The target is a POTRA domain-containing protein from Enterobacter.

Target sequence: MKSRFKFLPLLLLLSFHAFAEEGINNLIKQQQNADLNTFKEQKVYRQDVYSSTERKVFRLNDLPQEENCFTIRSLVLENDFLQRKTDRAIKKEILGRCVGSIGVVKIAAALQDFYIDAGYITTRITIPTQNISSGTLKLDVSAGKIEKIIVDSNDINPLMLPFAKEDILNIRDIEQGLENLQQEPGVDVKINIEPGTKQGYSTIHINTNREKTGACGRAITTGV

Starting minibinder sequence: SLYLKNGKVEGNYIKRNGKTYKILFLQIVPKSPDGKRALLYIEYFDEDGKYISDLYEVEIKEES

Here is the predicted structure of the unmutated complex.
Amino acid sequence: MKSRFKFLPLLLLLSFHAFAEEGINNLIKQQQNADLNTFKEQKVYRQDVYSSTERKVFRLNDLPQEENCFTIRSLVLENDFLQRKTDRAIKKEILGRCVGSIGVVKIAAALQDFYIDAGYITTRITIPTQNISSGTLKLDVSAGKIEKIIVDSNDINPLMLPFAKEDILNIRDIEQGLENLQQEPGVDVKINIEPGTKQGYSTIHINTNREKTGACGRAITTGV
Amino acid sequence: SLYLKNGKVEGNYIKRNGKTYKILFLQIVPKSPDGKRALLYIEYFDEDGKYISDLYEVEIKEES
């Protein structure tokens, strides 16, 4: 084993702890970038796909007992736009708990589920750089927004859609838009949600297929 | 690269049991003081299009 520095061991230990905390925060930033990129190849969203989604449910009352934990006296959820539901869950299930690394991740995931269940499928709860030894846990709502809407047909007026640039993306608005567009006979409409160029942003692609013959192109009908 | 017991994470993909999945969201929190082990929260679609979220313990290896 080779010799270490001749510096004080205590200072080296403090440096190691700071390094580890900084490294994890860098990894968290890399996660956000990777998440944005993975939307690039998502298939056309449909209501039946999302209704069949299985999620591991992180229950707030199932937080594990951790050896390295801090009692949480306050939880700050920055940029929270579902405050009533999140405030109730925080007060009932989180405050007063001794929370470590596992608990922080589970709390973030559980609060994120409120957003996804409300249709905000590209909104995420992120864990900023912090020291929770003070008893305050800070989490951030990273709202998933619409960067732009790309339409492949001149017949579609983007102003008639129930969603627009800079809106927080809600899948129910996308479903409403798809439903409105599908009312035209002979038109097959697909909507894809792709990563935008800015972090936390998505681009909505609307693609239409029309029957070229001009006949009643109702090739896709349910129950007819 | 992040190493699982039966796979790893590279870029935007998780590889497990001979299959590769695209990652929708990835969050990493330290588990050991040396920063070499962490908890990994992953969201992805499986091969059937099902939305999967789960928690994994990973080993972090730095390649530089």
């Amino acid at each position: 084993m080779k010799s270490r520095f001749k510096f004080l061991p205590l200072l080296l230990l403090l440096s190691f702890h700071a390094f580890a905390e900084e490294g994890i925060n860098n990894l968290i930033k890399q996660q956000q970038n990777a998440d944005l990129n993975t939307f690039k190849e998502q298939k056309v969203y449909r209501q039946d796909v999302y209704s069949s989604t299985e999620r591991k449910v992180f229950r707030l009352n199932d937080l594990p007992q951790e050896e390295n934990c801090f009692t949480i006296r306050s939880l700050v959820l920055e940029n929270d736009f579902l405050q009533r539901k999140t405030d109730r869950a925080i007060k009932k299930e989180i405050l007063g708990r001794c929370v470590g690394s596992i608990g922080v991740v589970k709390i973030a995931a559980a609060l994120q589920d409120f957003y996804i269940d409300a249709g905000y499928i590209t909104t995420r709860i992120t864990i900023p750089t912090q020291n929770i030894s003070s008893g305050t846990l800070k989490l951030d709502v990273s709202a998933g927004k619409i960067e732009k809407i790309i339409v492949d047909s001149n017949d579609i007026n983007p102003l008639m859609l129930p969603f627009a640039k800079e809106d927080i993306l809600n899948i129910r608005d996308i479903e409403q838009g798809l439903e409105n567009l599908q009312q035209e006979p002979g038109v097959d409409v697909k909507i894809n949600i792709e990563p935008g160029t800015k972090q936390g942003y998505s681009t909505i692609h609307i693609n239409t297929n029309r029957e070229k013959t001009g006949a009643c192109g109702r090739a896709i009908t349910t129950g007819v | 690269s992040l190493y699982l017991k039966n796979g790893k994470v590279e870029g935007n993909y998780i590889k497990r049991n001979g299959k590769t999945y695209k990652i929708l969201f990835l969050q990493i929190v330290p588990k050991s003081p040396d920063g070499k082990r962490a908890l990994l929260y992953i969201e992805y679609f499986d091969e059937d299009g099902k939305y999967i979220s789960d928690l994994y313990e990973v080993e972090i290896k730095e390649e530089s």

Every structure and binding effect described here is predicted by computation, not measured.

## Candidate 1

Q: Binder Leu24 grazes target Gln42, Leu39 rests against target Ser101 and Ile102, and Tyr51 against target Thr53 and Arg55. How does Leu24Tyr + Leu39Trp + Tyr51Phe fare?

A: It ranks worse, so the starting design remains the current lead. No reliable binding arrangement emerges. Tryptophan may crowd its site, but its effect is not isolated.

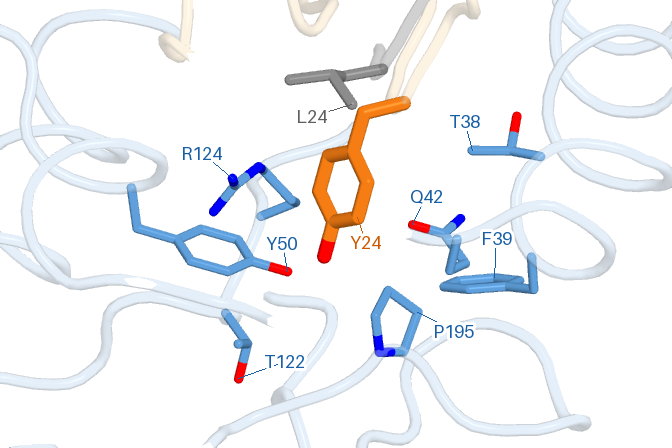
Leu24Tyr (old side chain gray, new orange) is shown with target residues in blue, including Phe39 and Gln42. These views use one predicted model apiece and draw its polar contacts as dashes; some don't hold up in repeat predictions, and the text doesn't count them.

## Candidate 2

Q: Binder Leu26 has no lasting contact, Ile28 has a backbone hydrogen bond to target Gln31, and Leu39 meets target Ser101 and Ile102. What does Leu26Lys + Ile28Val + Leu39Met do?

A: The calculation favors it, making it the current lead. The binder shifts: Lys26 makes a backbone hydrogen bond to target Gln31 and touches Ala34, Val28 meets target Leu27, and Met39 keeps leucine's partners. Binder Lys31, Lys50 and Leu55 gain target Ser101, Glu54 and Lys106, respectively. Broader contact may explain the shared gain.

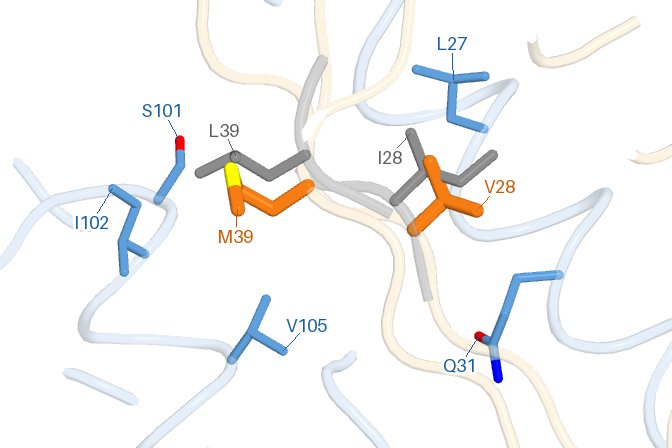
Leu39Met + Ile28Val is shown with target Leu27, Gln31, Ser101 and Ile102.

## Candidate 3

Q: Binder Ile23 brushes target Thr38, while Leu55 nestles against target Phe58, Val105 and Lys106. How does Ile23Glu + Leu55Phe compare?

A: It ranks far worse than the current lead and cannot be placed reliably. The rigid ring may fit leucine's site poorly, though the new charge could also contribute.

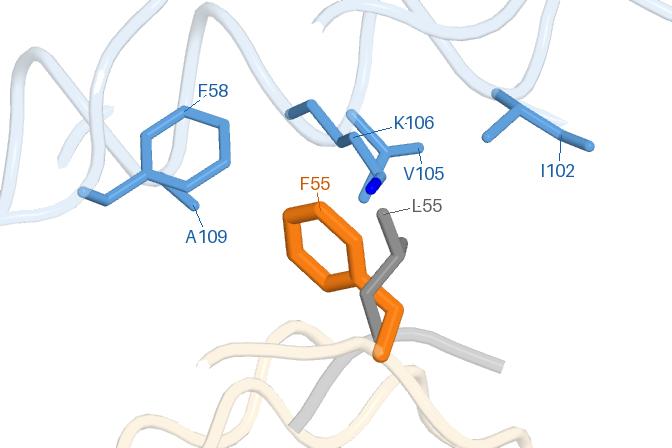
Leu55Phe is shown with target Phe58, Val105 and Lys106.

## Candidate 4

Q: Binder Val29 lies against target Ser101 and Val105. What follows from Val29Ala?

A: The calculation strongly disfavors it and finds no dependable arrangement. Alanine lacks valine's two branching methyl groups, which probably fill space against the target helix.

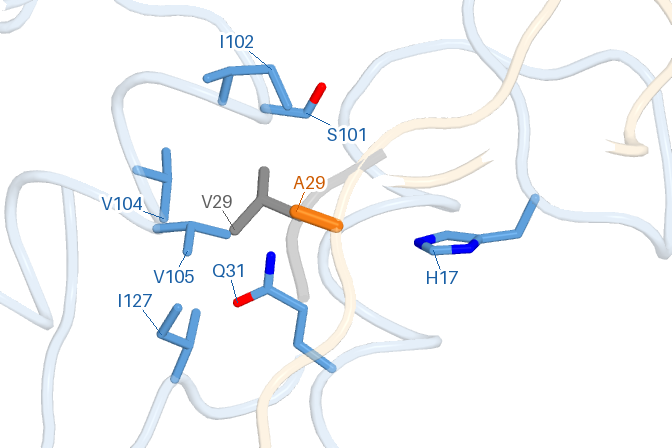
Val29Ala is shown with target Ser101, Val105 and Ile127.

## Candidate 5

Q: Binder Pro30 touches target Ile24 and Leu27 and has a backbone hydrogen bond to Ser101. Binder Glu43 hydrogen-bonds to target Gln112 and forms a salt bridge with Arg124. How does Pro30Trp + Glu43Trp rank?

A: Far worse, with no convincing placement. Added bulk or the lost charge pair could be responsible.

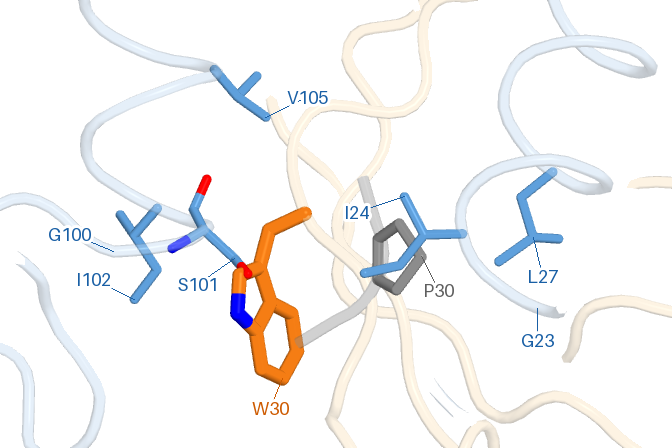
Pro30Trp is overlaid on the earlier pose, with target Ile24, Leu27 and Ser101.

## Candidate 6

Q: Binder Tyr13 and Asp34 lack consistent contacts, while Glu43 pairs with target Gln112 and Arg124. What happens with Tyr13Trp + Asp34Glu + Glu43Gln?

A: It is strongly disfavored, and its placement is uncertain. Glutamine can hydrogen-bond but cannot form a salt bridge, suggesting that the charge matters, although the other substitutions might disturb the binder's fold.

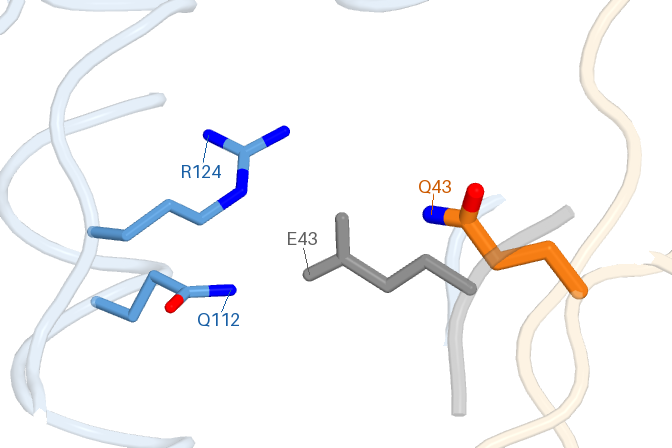
Glu43Gln is overlaid on the earlier pose, with target Gln112 and Arg124.

## Candidate 7

Q: Binder Leu55 sits against target Phe58, Val105 and Lys106. How does Leu55Trp fare?

A: It ranks far worse, without a credible complex. Together with the phenylalanine candidate, this suggests too little room for an aromatic ring.

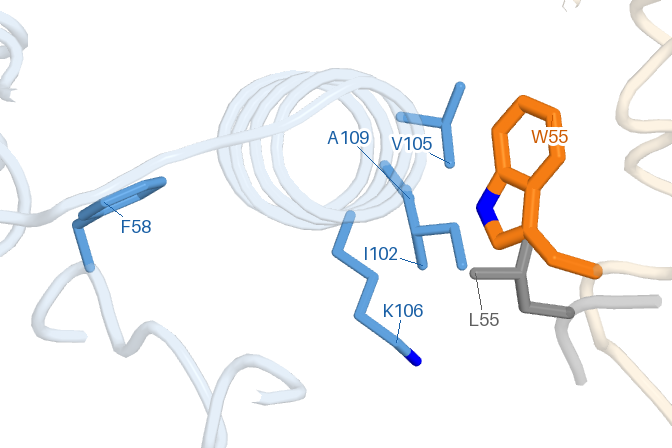
Leu55Trp is shown with target Phe58, Val105 and Lys106.

## Candidate 8

Q: Binder Phe45 leans on target Tyr50, and Ser53 hydrogen-bonds to the backbone of target Lys56. What does Phe45Tyr + Ser53Arg do?

A: It ranks better and becomes the current lead. Arg53 lies against target Phe58, hydrogen-bonds to the Ala109 backbone and forms a salt bridge with Asp113. Binder Tyr45 only grazes the target's own Tyr45. The binder shifts, and its Pro30, Lys50 and Asp54 lose their interactions with target Ile24, Glu54 and Lys56, respectively. Arginine's reach and charge plausibly outweigh those losses, though tyrosine may contribute.

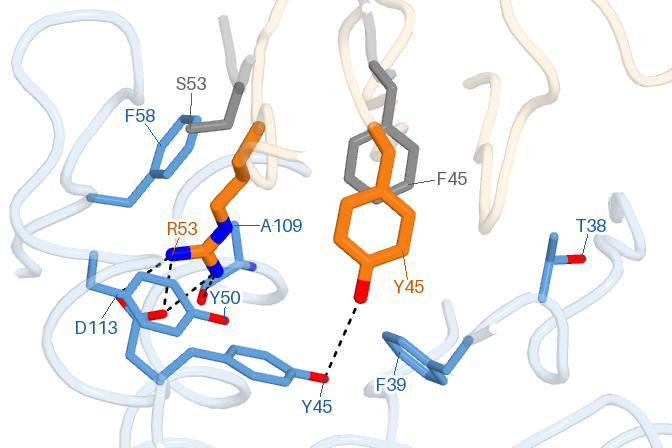
Phe45Tyr + Ser53Arg is shown with target Tyr45, Tyr50, Phe58, Ala109 and Asp113.

## Candidate 9

Q: Binder Val28 now skims target Gln32, and Asp54 skims target Lys56 and Phe58. How does Val28Asp + Asp54Glu compare?

A: The calculation strongly disfavors it. The binder sits differently, with Asp28 finding no stable partner and Glu54 brushing target Gln47 and Val49. These faint contacts do not explain the drop.

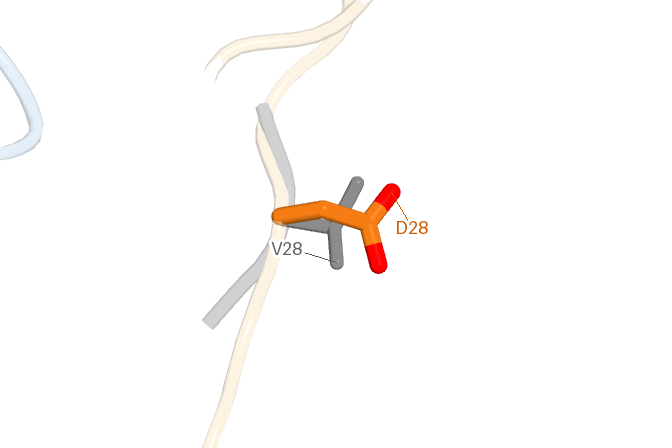
Val28Asp is shown with the old binder overlaid on the new pose and no target residue near enough to draw.

## Candidate 10

Q: Binder Leu24 lightly touches target Phe39, Pro30 grazes target Ile28 and Ser101, and Lys31 rests on target Ser101 and Ile102. What follows from Leu24Val + Pro30Arg + Lys31Arg?

A: It ranks far worse, with no trustworthy placement. Losing proline's backbone constraint is one possible cause.

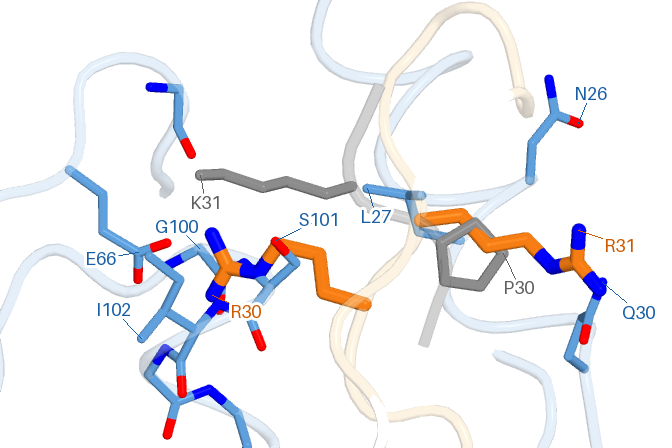
Pro30Arg + Lys31Arg is overlaid on the earlier pose, with target Leu27, Ser101 and Ile102.

## Candidate 11

Q: Binder Leu55 contacts target Phe58, Val105 and Lys106. How does Leu55Ile fare?

A: Favored by the calculation, it becomes the current lead. Ile55 keeps the same partners as the binder shifts. Binder Asp54 regains its salt bridge with target Lys56, while Gln27 loses target Thr126 and Tyr41 loses target Val105. Isoleucine preserves leucine's size, and its branching near the backbone may better suit this strand.

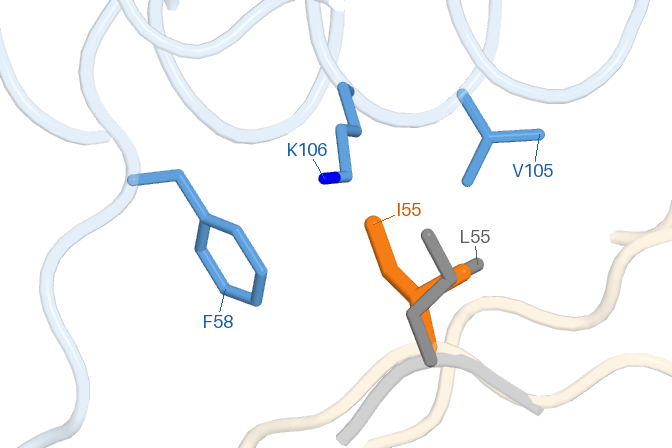
Leu55Ile is shown with target Phe58, Val105 and Lys106, the old binder overlaid on the new pose.

## Candidate 12

Q: Binder Leu24 and Ser64 have no regular partners, while Val29 meets target Ser101, Val105 and Ile127. What does Leu24Ala + Val29Ala + Ser64Asp do?

A: It ranks far worse and yields no reliable complex. Given its earlier result alone, Val29Ala probably suffices to explain this.

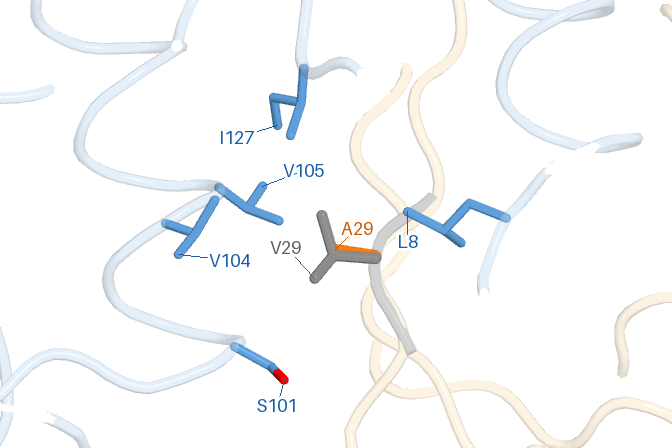
Val29Ala is overlaid on the earlier pose, with target Ser101, Val105 and Ile127.

## Candidate 13

Q: Binder Arg53 engages target Phe58, Asp113 and the backbones of Lys56 and Ala109, while lying near the target's similarly charged Arg55. What happens with Arg53Leu?

A: It is strongly disfavored, leaving the placement unresolved. Losing the salt bridge and hydrogen bonds apparently outweighs any relief from charge repulsion.

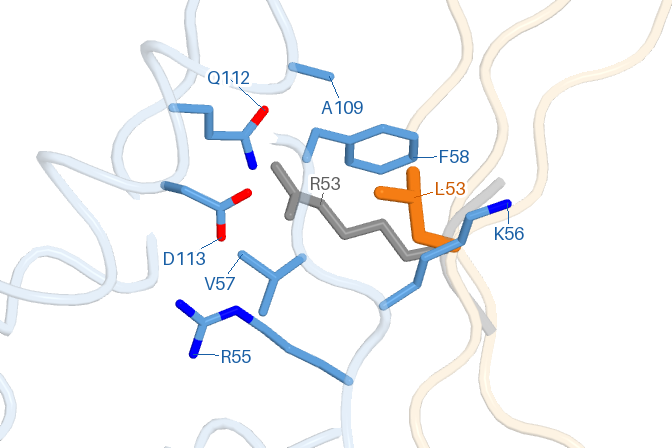
Arg53Leu is overlaid on the earlier pose, with target Arg55, Phe58 and Asp113.

## Candidate 14

Q: Binder Tyr51 rests on target Arg55, and Arg53 links target Lys56, Phe58, Ala109 and Asp113. How does Tyr51Phe + Arg53Pro rank?

A: Far worse, with no dependable arrangement. Proline cannot replace arginine's polar bonds and may distort the strand. The cost of removing tyrosine's hydroxyl remains unknown.

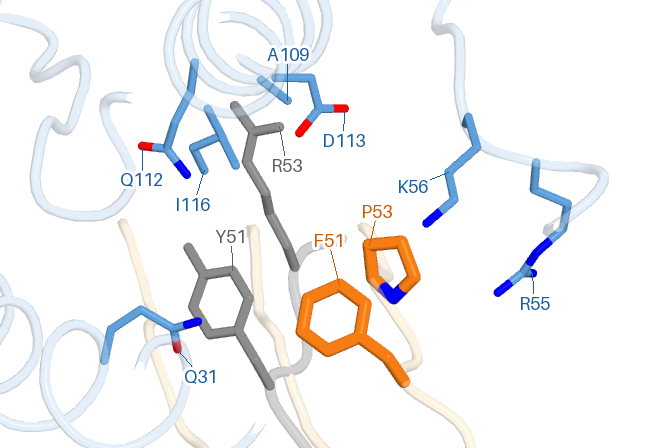
Tyr51Phe + Arg53Pro is shown with target Arg55, Lys56, Ala109 and Asp113.

## Candidate 15

Q: Binder Lys31 touches target Ser101 and Ile102, Arg53 engages target Lys56, Phe58, Ala109 and Asp113, and binder Ser64 has no persistent contact. What follows from Lys31Arg + Arg53Ile + Ser64Tyr?

A: The calculation disfavors it. The binder docks differently: Arg31 forms salt bridges with target Glu175 and Glu179 near positively charged Arg172, Ile53 pairs backbone to backbone with target Ile193, and binder Tyr64 stays unengaged. Losing Arg53 may weaken the preference for the previous site.

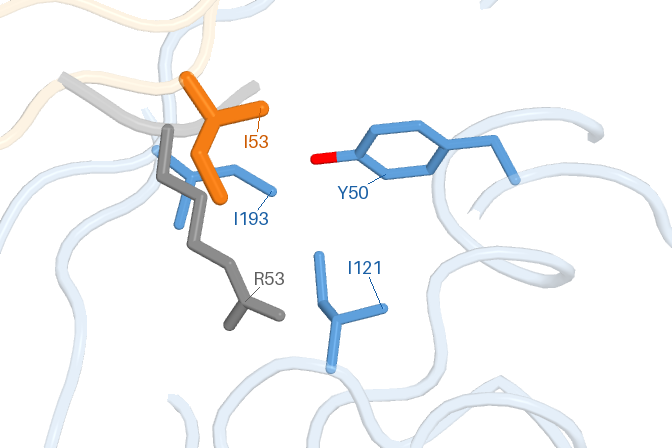
Arg53Ile is shown with target Tyr50, Ile121 and Ile193, the old binder overlaid on the new pose.

## The resulting design

Candidate 11 is best overall, carrying Leu26Lys + Ile28Val + Leu39Met + Phe45Tyr + Ser53Arg + Leu55Ile. It ranks far better than the start, with a confidently predicted interface.

Final sequence: SLYLKNGKVEGNYIKRNGKTYKILFKQVVPKSPDGKRAMLYIEYYDEDGKYIRDIYEVEIKEES

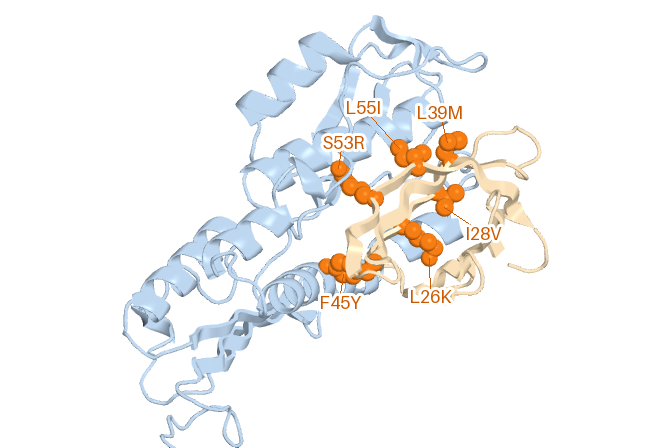
The final complex shows the target in pale blue, the binder in pale orange and substituted side chains as orange spheres.

## What this target wants

The predictions favor medium-sized nonpolar side chains against the target helix bearing Val105: binder Val29, Ile55 and, with less direct evidence, Met39. They also favor complementary charges, with binder Arg53 reaching target Asp113, Glu43 meeting target Arg124, and Asp54 meeting target Lys56.

Binder Phe25, Gln27 and Tyr41 add contacts but are never varied, while Pro30, Lys31 and Tyr51 add contacts whose individual value is unresolved.

The predictions argue against alanine at binder position 29, aromatic rings at 55 and nonpolar replacements at 53. Less certainly, they discourage replacing Pro30 or removing the charge at 43.